Student: The target is a TLDc domain-containing protein: MRGGTLLCADYQMKLNDFYGNARQKWKLIYKGTEDGFSGEDFHRCSDNEGPTMTIIQTKDDNYLFGGYSEISWKRDGYFRRDPAAFLFTLTNAHGIQPTKFFKNSDDTFSVGHTKNSGPYFGGVVQDEKHLCDFRICNNAHILQGSTSDFPTAYIDTTEKGERLFAGEKNFLVEEIEVYKLEDEDKEEAQNEDEETLENKDEDEAENEDEDGSDR

The starting binder is a nanobody: EVQLVESGGGLVQPGGSLRLSCAASGFTFSDNDMGWFRQAPGQEREFVAWILSKSGTTYYSDSAKGRFTISRDNAKNTVYLQMNSLKPEDTGVYFCAKLQLSSSTGKYYFSWGQGTQVTVSS

Here is the predicted structure of the unmutated complex.
Amino acid sequence: MRGGTLLCADYQMKLNDFYGNARQKWKLIYKGTEDGFSGEDFHRCSDNEGPTMTIIQTKDDNYLFGGYSEISWKRDGYFRRDPAAFLFTLTNAHGIQPTKFFKNSDDTFSVGHTKNSGPYFGGVVQDEKHLCDFRICNNAHILQGSTSDFPTAYIDTTEKGERLFAGEKNFLVEEIEVYKLEDEDKEEAQNEDEETLENKDEDEAENEDEDGSDR
Amino acid sequence: EVQLVESGGGLVQPGGSLRLSCAASGFTFSDNDMGWFRQAPGQEREFVAWILSKSGTTYYSDSAKGRFTISRDNAKNTVYLQMNSLKPEDTGVYFCAKLQLSSSTGKYYFSWGQGTQVTVSS
Repeated sequence: MRGGTLLCADYQMKLNDFYGNARQKWKLIYKGTEDGFSGEDFHRCSDNEGPTMTIIQTKDDNYLFGGYSEISWKRDGYFRRDPAAFLFTLTNAHGIQPTKFFKNSDDTFSVGHTKNSGPYFGGVVQDEKHLCDFRICNNAHILQGSTSDFPTAYIDTTEKGERLFAGEKNFLVEEIEVYKLEDEDKEEAQNEDEETLENKDEDEAENEDEDGSDR
Repeated sequence: EVQLVESGGGLVQPGGSLRLSCAASGFTFSDNDMGWFRQAPGQEREFVAWILSKSGTTYYSDSAKGRFTISRDNAKNTVYLQMNSLKPEDTGVYFCAKLQLSSSTGKYYFSWGQGTQVTVSS
């Protein structure tokens, strides 16, 4: 994973195993200590960048966890389904080895595209409350609004629940890193965007491959 | 009452195949996501495969990918695990599982079958 500081080589290899391609290249697009910890900073750097891998480091204990989103981040206020999304833990308070967590159902949301927070994974709405597998609050390095209600939308194969990722339900964040896929062929196709057939006037281009104004 | 009954386990040589079945009752089968876990002696239970009820999307652990296939038959209320190219490391008790939603907590928990023994040994 090019450009980041959070992951040793072994954990980078593990995340590629979770992704399903041991040789996948990744490029850092957001780092909290460099780009800022506000929700606005996260979205400014990460929105509309395609598939991303998100890594969270907790303050004090330095636990490492995160999630993969195949759909682009946005800040349109919607929750989205993404069957390719997964969560993971690399280090945790329980001594559990690196573990990948899959989606639990077609009916649960994979990510939240909230306007005012950082990365938001999972979610159900119950009695007007938003429960999440985990979410990173605005200014998460100094505000203790980041939380986990795990599990809600992903399978908890460890049965440790909301204390799996950070060791506690509410936590502070030391660092956030977001990576995008690095793919020359994919980037060349996007640079040739709509040249071949794309009439993605993005007022509504979601009918086939989504080159439009959303992502 | 939710009941999950596994069958099809047994003794098989390395490289062999087995097909496990899980007969389900006590819930609307076609609305429920289901899967398989396994537990070797002295080990914690580990994920093997999962299948979503609506899309039919399947997930596999790294150890199962390419060798195992999960499937379901809604007419028979049965989920299957076809296991090919079996290795001694695959030895263990295989459990069928479904998720249930707790109305009081809003969180999912597993319902388990009793398990079926698979032994891969020469």

Where do they meet?

Tutor: Mostly at target loops, around Phe102 to Thr108 and Asp149 to Glu162, numbering each chain sequentially rather than by antibody convention. The binder's CDR2 faces the acidic Asp106 and Asp107, while its framework and CDR3 reach the second stretch. These structures and binding effects all come from a model, with nothing measured.

Student: Binder Ser55 hydrogen-bonds to target Asp106 through both backbone and side chain. How should a Ser55→His candidate rank against the start?

Tutor: Far below it in predicted binding. The model finds no reliable placement for this candidate, so I can only infer that histidine is too bulky here.

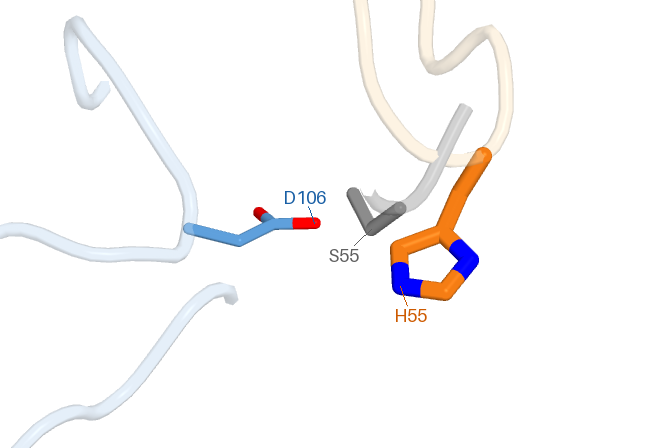
Ser55→His is shown near Asp106, with the old side chain gray, the new one orange and target residues blue. Here and below, any dashes link polar atoms that lie close in one sampled model; some don't hold up in repeat predictions, and the text doesn't count them.

Student: Binder Lys54 touches target Asp106 and forms a salt bridge with Asp107. Is Lys54→Tyr a stronger binder?

Tutor: No, it's predicted to be weaker. Tyrosine keeps the Asp106 contacts but loses Asp107, suggesting that this acidic loop prefers a positive neighbor.

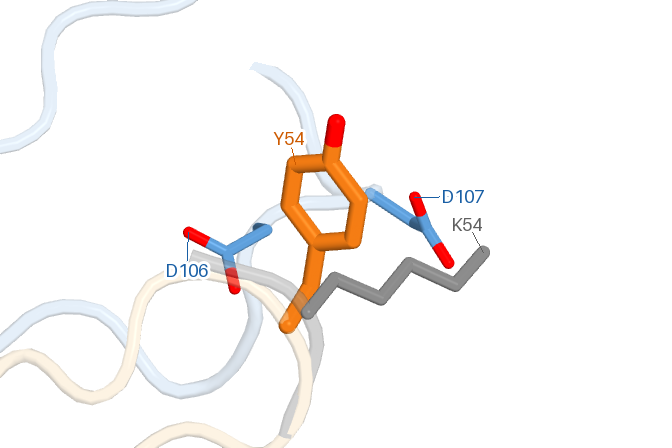
Lys54→Tyr is shown with target Asp106 and Asp107.

Student: Assume Ser55→Ile, beside target Asp106, comes with Tyr59→Phe. The tyrosine hydrogen-bonds to target Pro83's backbone and lies against Phe102 and Lys103. Is binding predicted to drop?

Tutor: Yes, it's predicted to drop. Ile55 only grazes Asp106, Phe59 keeps just Phe102, and binder Leu52 and Lys54 lose contacts with Asp106. Either missing hydroxyl could be responsible.

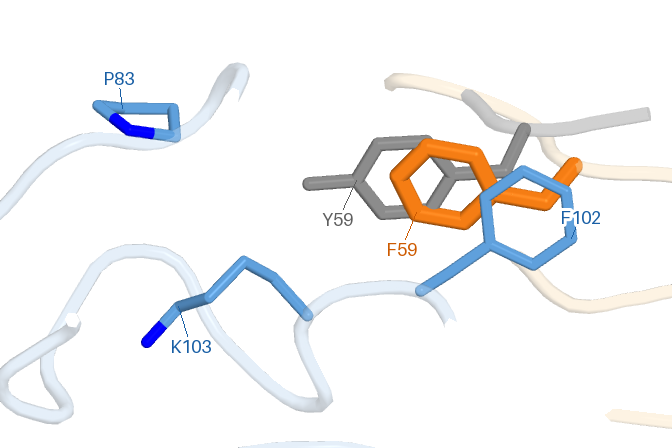
Tyr59→Phe is shown with target Pro83, Phe102 and Lys103.

Student: In CDR3, Leu99 rests against target Asn104. How does Leu99→Thr fare?

Tutor: It's predicted to fare better, and becomes the working design. Threonine has no lasting contact with the target, so the contacts don't explain the gain.

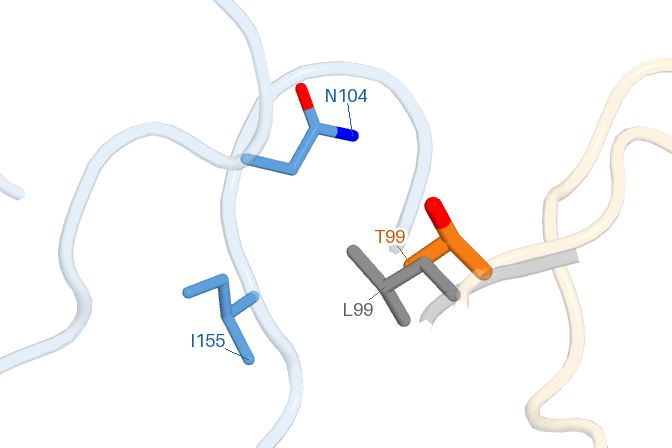
Leu99→Thr is shown with target Asn104 and Ile155.

Student: Here binder Tyr59 touches target Phe102 and Lys103, and CDR3's Phe110 touches Ile155. Where does Tyr59→Trp with Phe110→Lys rank?

Tutor: Below the working design, by prediction. Lys110 keeps Ile155, hydrogen-bonds to target Asp156's backbone and forms a salt bridge with Glu159, but Trp59 loses Lys103. Added polar contacts don't guarantee a gain, though neither swap can be blamed alone.

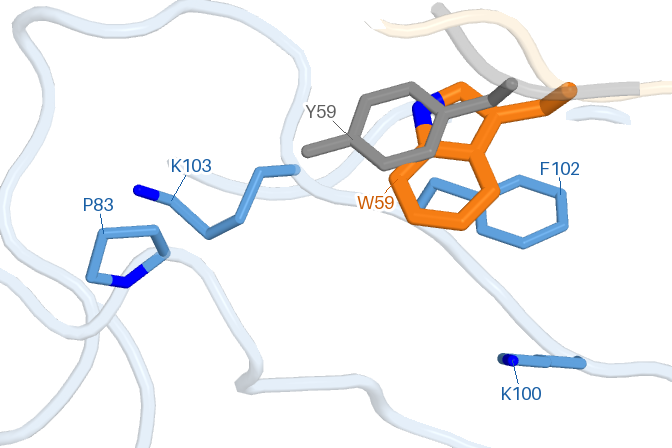
Tyr59→Trp is shown with target Pro83, Lys100, Phe102 and Lys103.

Student: CDR1's Asp33 hydrogen-bonds to target Ser105 and sits near Asp106. Does Asp33→Ser bind more strongly?

Tutor: Yes, in the model, and the swap is carried forward. Serine hydrogen-bonds to target Asn104's backbone, and removing a negative charge beside Asp106 probably relieves repulsion.

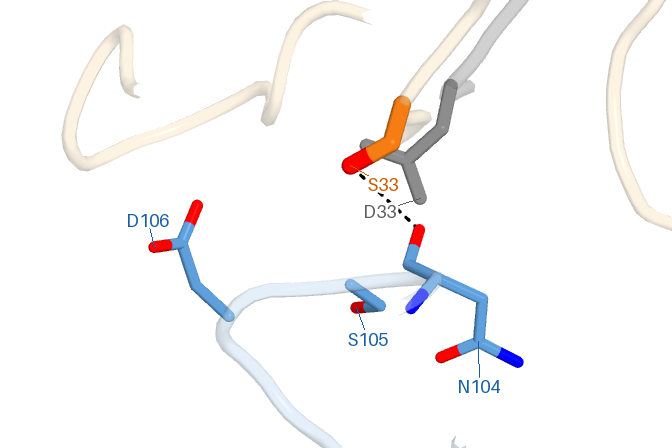
Asp33→Ser is shown with target Asn104, Ser105 and Asp106.

Student: Binder Tyr59 now meets target Pro83, Phe102 and Lys103, while CDR3's Ser103 bonds through its backbone to Gln126. With Tyr59→Leu and Ser103→Arg, is binding expected to fall?

Tutor: Yes, it's expected to fall sharply. Arg103 preserves the backbone bond, whereas Leu59 retains only Phe102. That points toward position 59, although this pair doesn't isolate it.

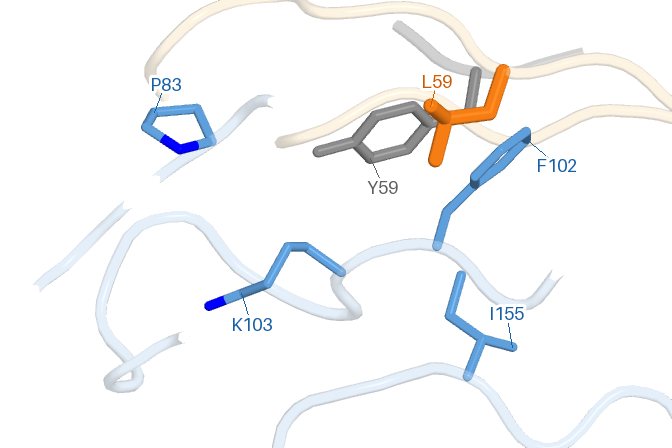
Tyr59→Leu is shown with target Pro83, Phe102, Lys103 and Ile155.

Student: CDR2's Leu52 lies against target Ser105 and Asp106. Briefly, how does Leu52→Lys do?

Tutor: About equally in the predictions, so leucine stays. Lysine touches target Lys103 and forms a salt bridge with Asp106, and framework salt bridges appear. However, binder Trp50 and Tyr59 lose hydrogen bonds to the target backbone, which may cancel the benefit.

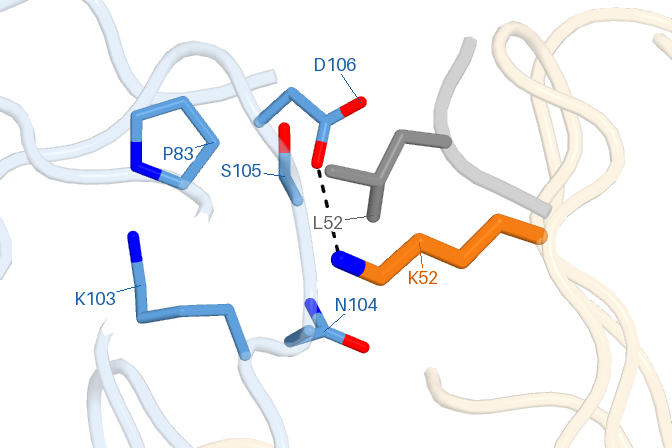
Leu52→Lys is shown with target Pro83 and Lys103 through Asp106.

Student: Next to that leucine, binder Ser53 bonds through its backbone to target Asp106. How does Leu52→Asn with Ser53→His rank?

Tutor: Its predicted binding is below the working design's. Asn52 hydrogen-bonds to target Asp106 and His53 to Asp107, but binder Ser33, Trp50 and Tyr59 lose their bonds to the target backbone. The new contacts may come at the cost of how the nanobody sits.

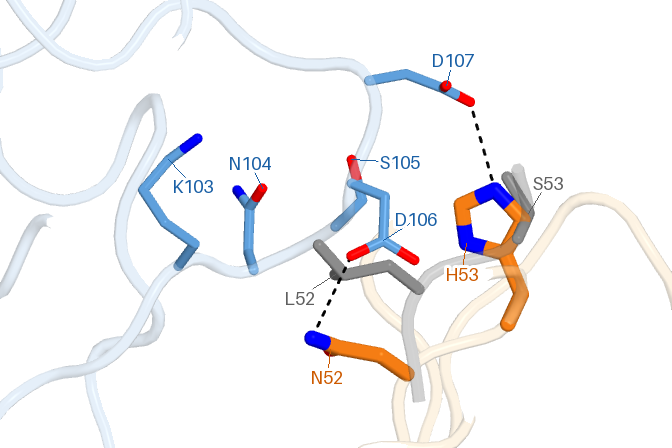
Leu52→Asn and Ser53→His are shown with target Lys103 through Asp107.

Student: Binder Ser103 has that backbone bond to target Gln126. Is Ser103→Asn a stronger binder?

Tutor: No, it's predicted to bind about as well, and serine stays. The bond persists, as it does with arginine, presumably because it needs no particular side chain.

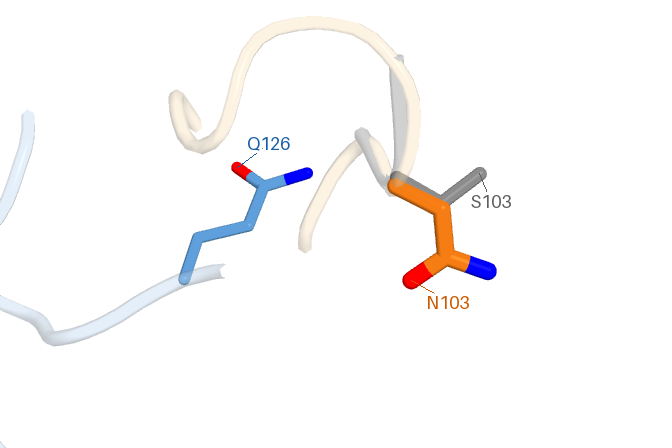
Ser103→Asn is shown with target Gln126.

Student: Binder Ser33 bonds to target Asn104's backbone. Suppose Ser33→Arg is introduced: does predicted binding drop?

Tutor: Yes, steeply, and the modelled complex is too uncertain to read contacts from. A positive charge looks attractive near target Asp106, but arginine may not fit where the shorter serine and aspartate do.

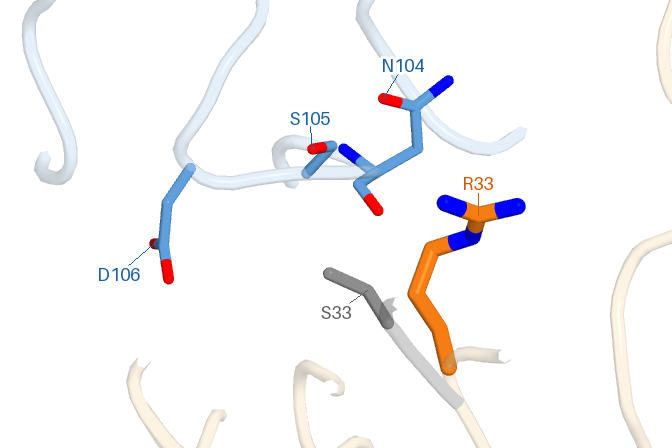
Ser33→Arg is shown with target Asn104, Ser105 and Asp106.

Student: CDR2's Thr57 only brushes target Pro83, as binder Thr99 does Asn104. How does Thr57→Ile with Thr99→Leu fare?

Tutor: Better, the model predicts, and both swaps enter the working design. Ile57 settles against Pro83, and the restored Leu99 against Asn104. Since leucine ranks below threonine in the earlier comparison, isoleucine meeting the nonpolar proline ring is a plausible explanation, but no candidate isolates it.

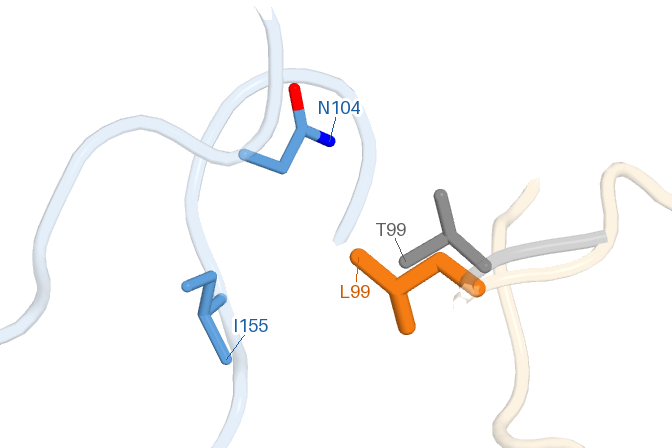
Thr99→Leu is shown with target Asn104 and Ile155.

Student: Binder Phe110 now touches target Ile155 and Glu159. Where does Phe110→Leu rank?

Tutor: Above the working design in predicted binding, so it's kept. Leucine holds Ile155 and leaves Glu159. Binder Lys107 gains contact with target Pro151 and a hydrogen bond to Asp149's backbone, while binder Tyr108 reaches Val124. A smaller side chain may let CDR3 settle closer.

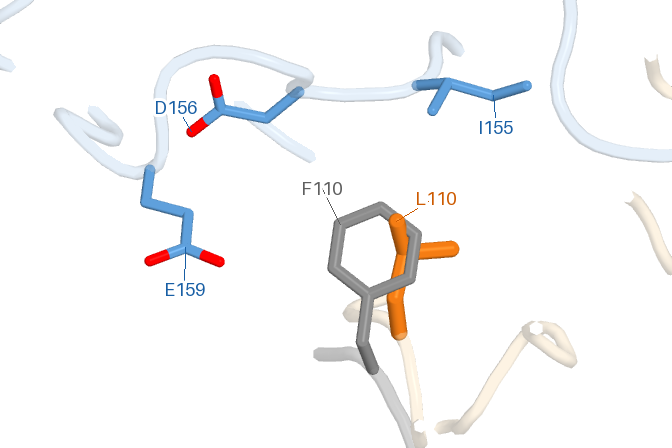
Phe110→Leu is shown with target Ile155, Asp156 and Glu159.

Student: Binder Lys54 still engages target Asp106 and Asp107. Does Lys54→Arg strengthen binding?

Tutor: No, predicted binding is about the same, and lysine stays. Arginine keeps the backbone bond to Asp106 and the Asp107 salt bridge, though binder Lys107 loses its Asp149 bond. Alongside the tyrosine result, this suggests that charge is what counts.

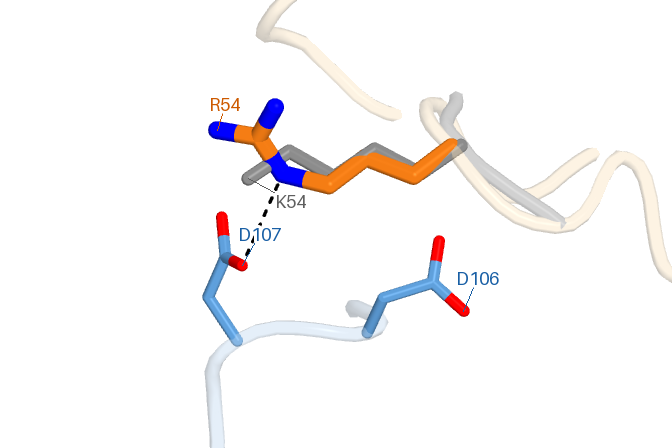
Lys54→Arg is shown with target Asp106 and Asp107.

Student: Binder Leu110 leans on target Ile155. With Leu110→Val, is binding predicted to drop?

Tutor: No, it's predicted to stay level, and leucine remains. Valine hardly reaches Ile155, so shedding phenylalanine's bulk may matter more than close contact there.

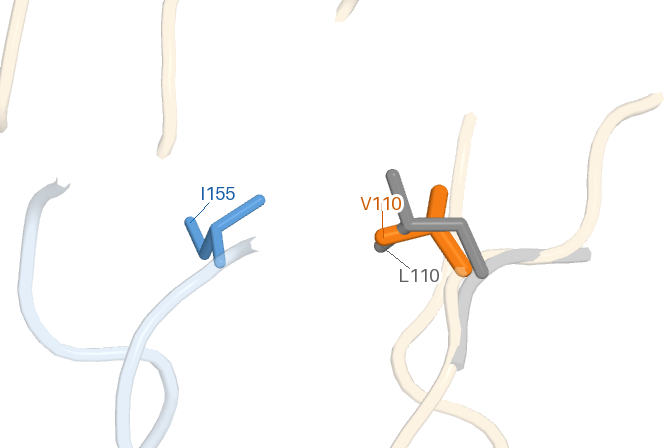
Leu110→Val is shown with target Ile155.

Student: Binder Tyr59 still bonds to target Pro83 and touches Phe102 and Lys103. How does Tyr59→Leu fare alone?

Tutor: Far worse, by prediction. Leucine keeps only Phe102, and new CDR3 backbone bonds to target Gln126 don't compensate. This isolates position 59, where tyrosine's ring and hydroxyl probably work together.

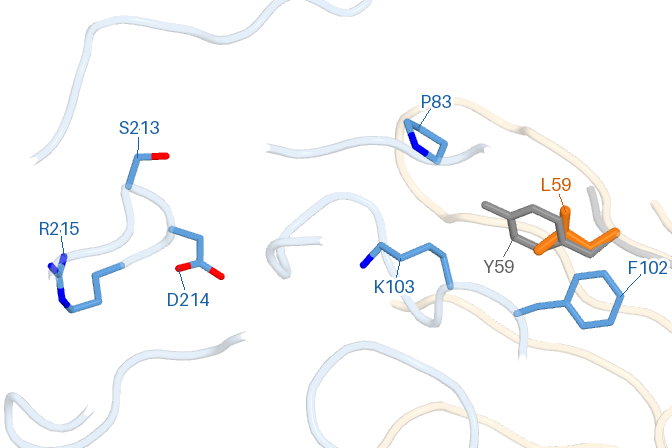
Tyr59→Leu is shown with target residues including Pro83, Phe102 and Lys103.

Student: Which design comes out best overall?

Tutor: The one carrying Asp33→Ser, Thr57→Ile and Phe110→Leu, predicted to bind far better than the start, with a confidently modelled interface: EVQLVESGGGLVQPGGSLRLSCAASGFTFSDNSMGWFRQAPGQEREFVAWILSKSGITYYSDSAKGRFTISRDNAKNTVYLQMNSLKPEDTGVYFCAKLQLSSSTGKYYLSWGQGTQVTVSS

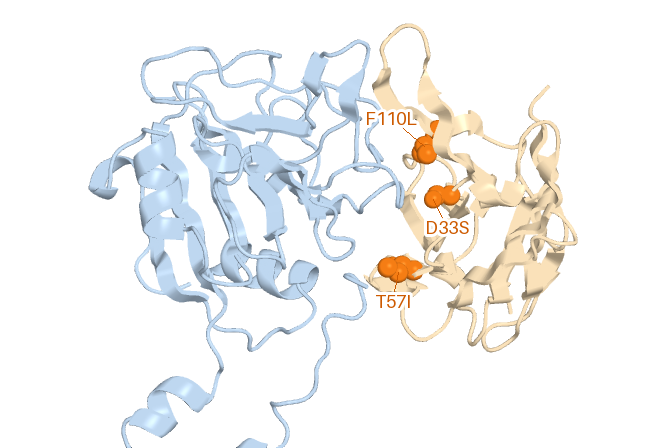
The final complex is shown with the target pale blue, the binder pale orange and side chains that differ from the start as orange spheres.

Student: So what does this target want from a binder?

Tutor: Along its loop from Asn104 to Asp107, the predictions favor a small, neutral, polar side chain at binder position 33, lysine or arginine at 54, and serine at 55. Around target Pro83 and Phe102, they favor tyrosine at 59 and, less certainly, isoleucine at 57. Near target Ile155, leucine or valine suits position 110. Binder Phe37, Phe47, Trp50, Lys107 and Tyr108 also support the interface, though no candidate varies them.

The predictions argue against bulk at 33 or 55, a negative charge at 33, losing the positive charge at 54, and replacing Tyr59. They also show no gain from new polar contacts that come at the expense of hydrogen bonds to the target's backbone.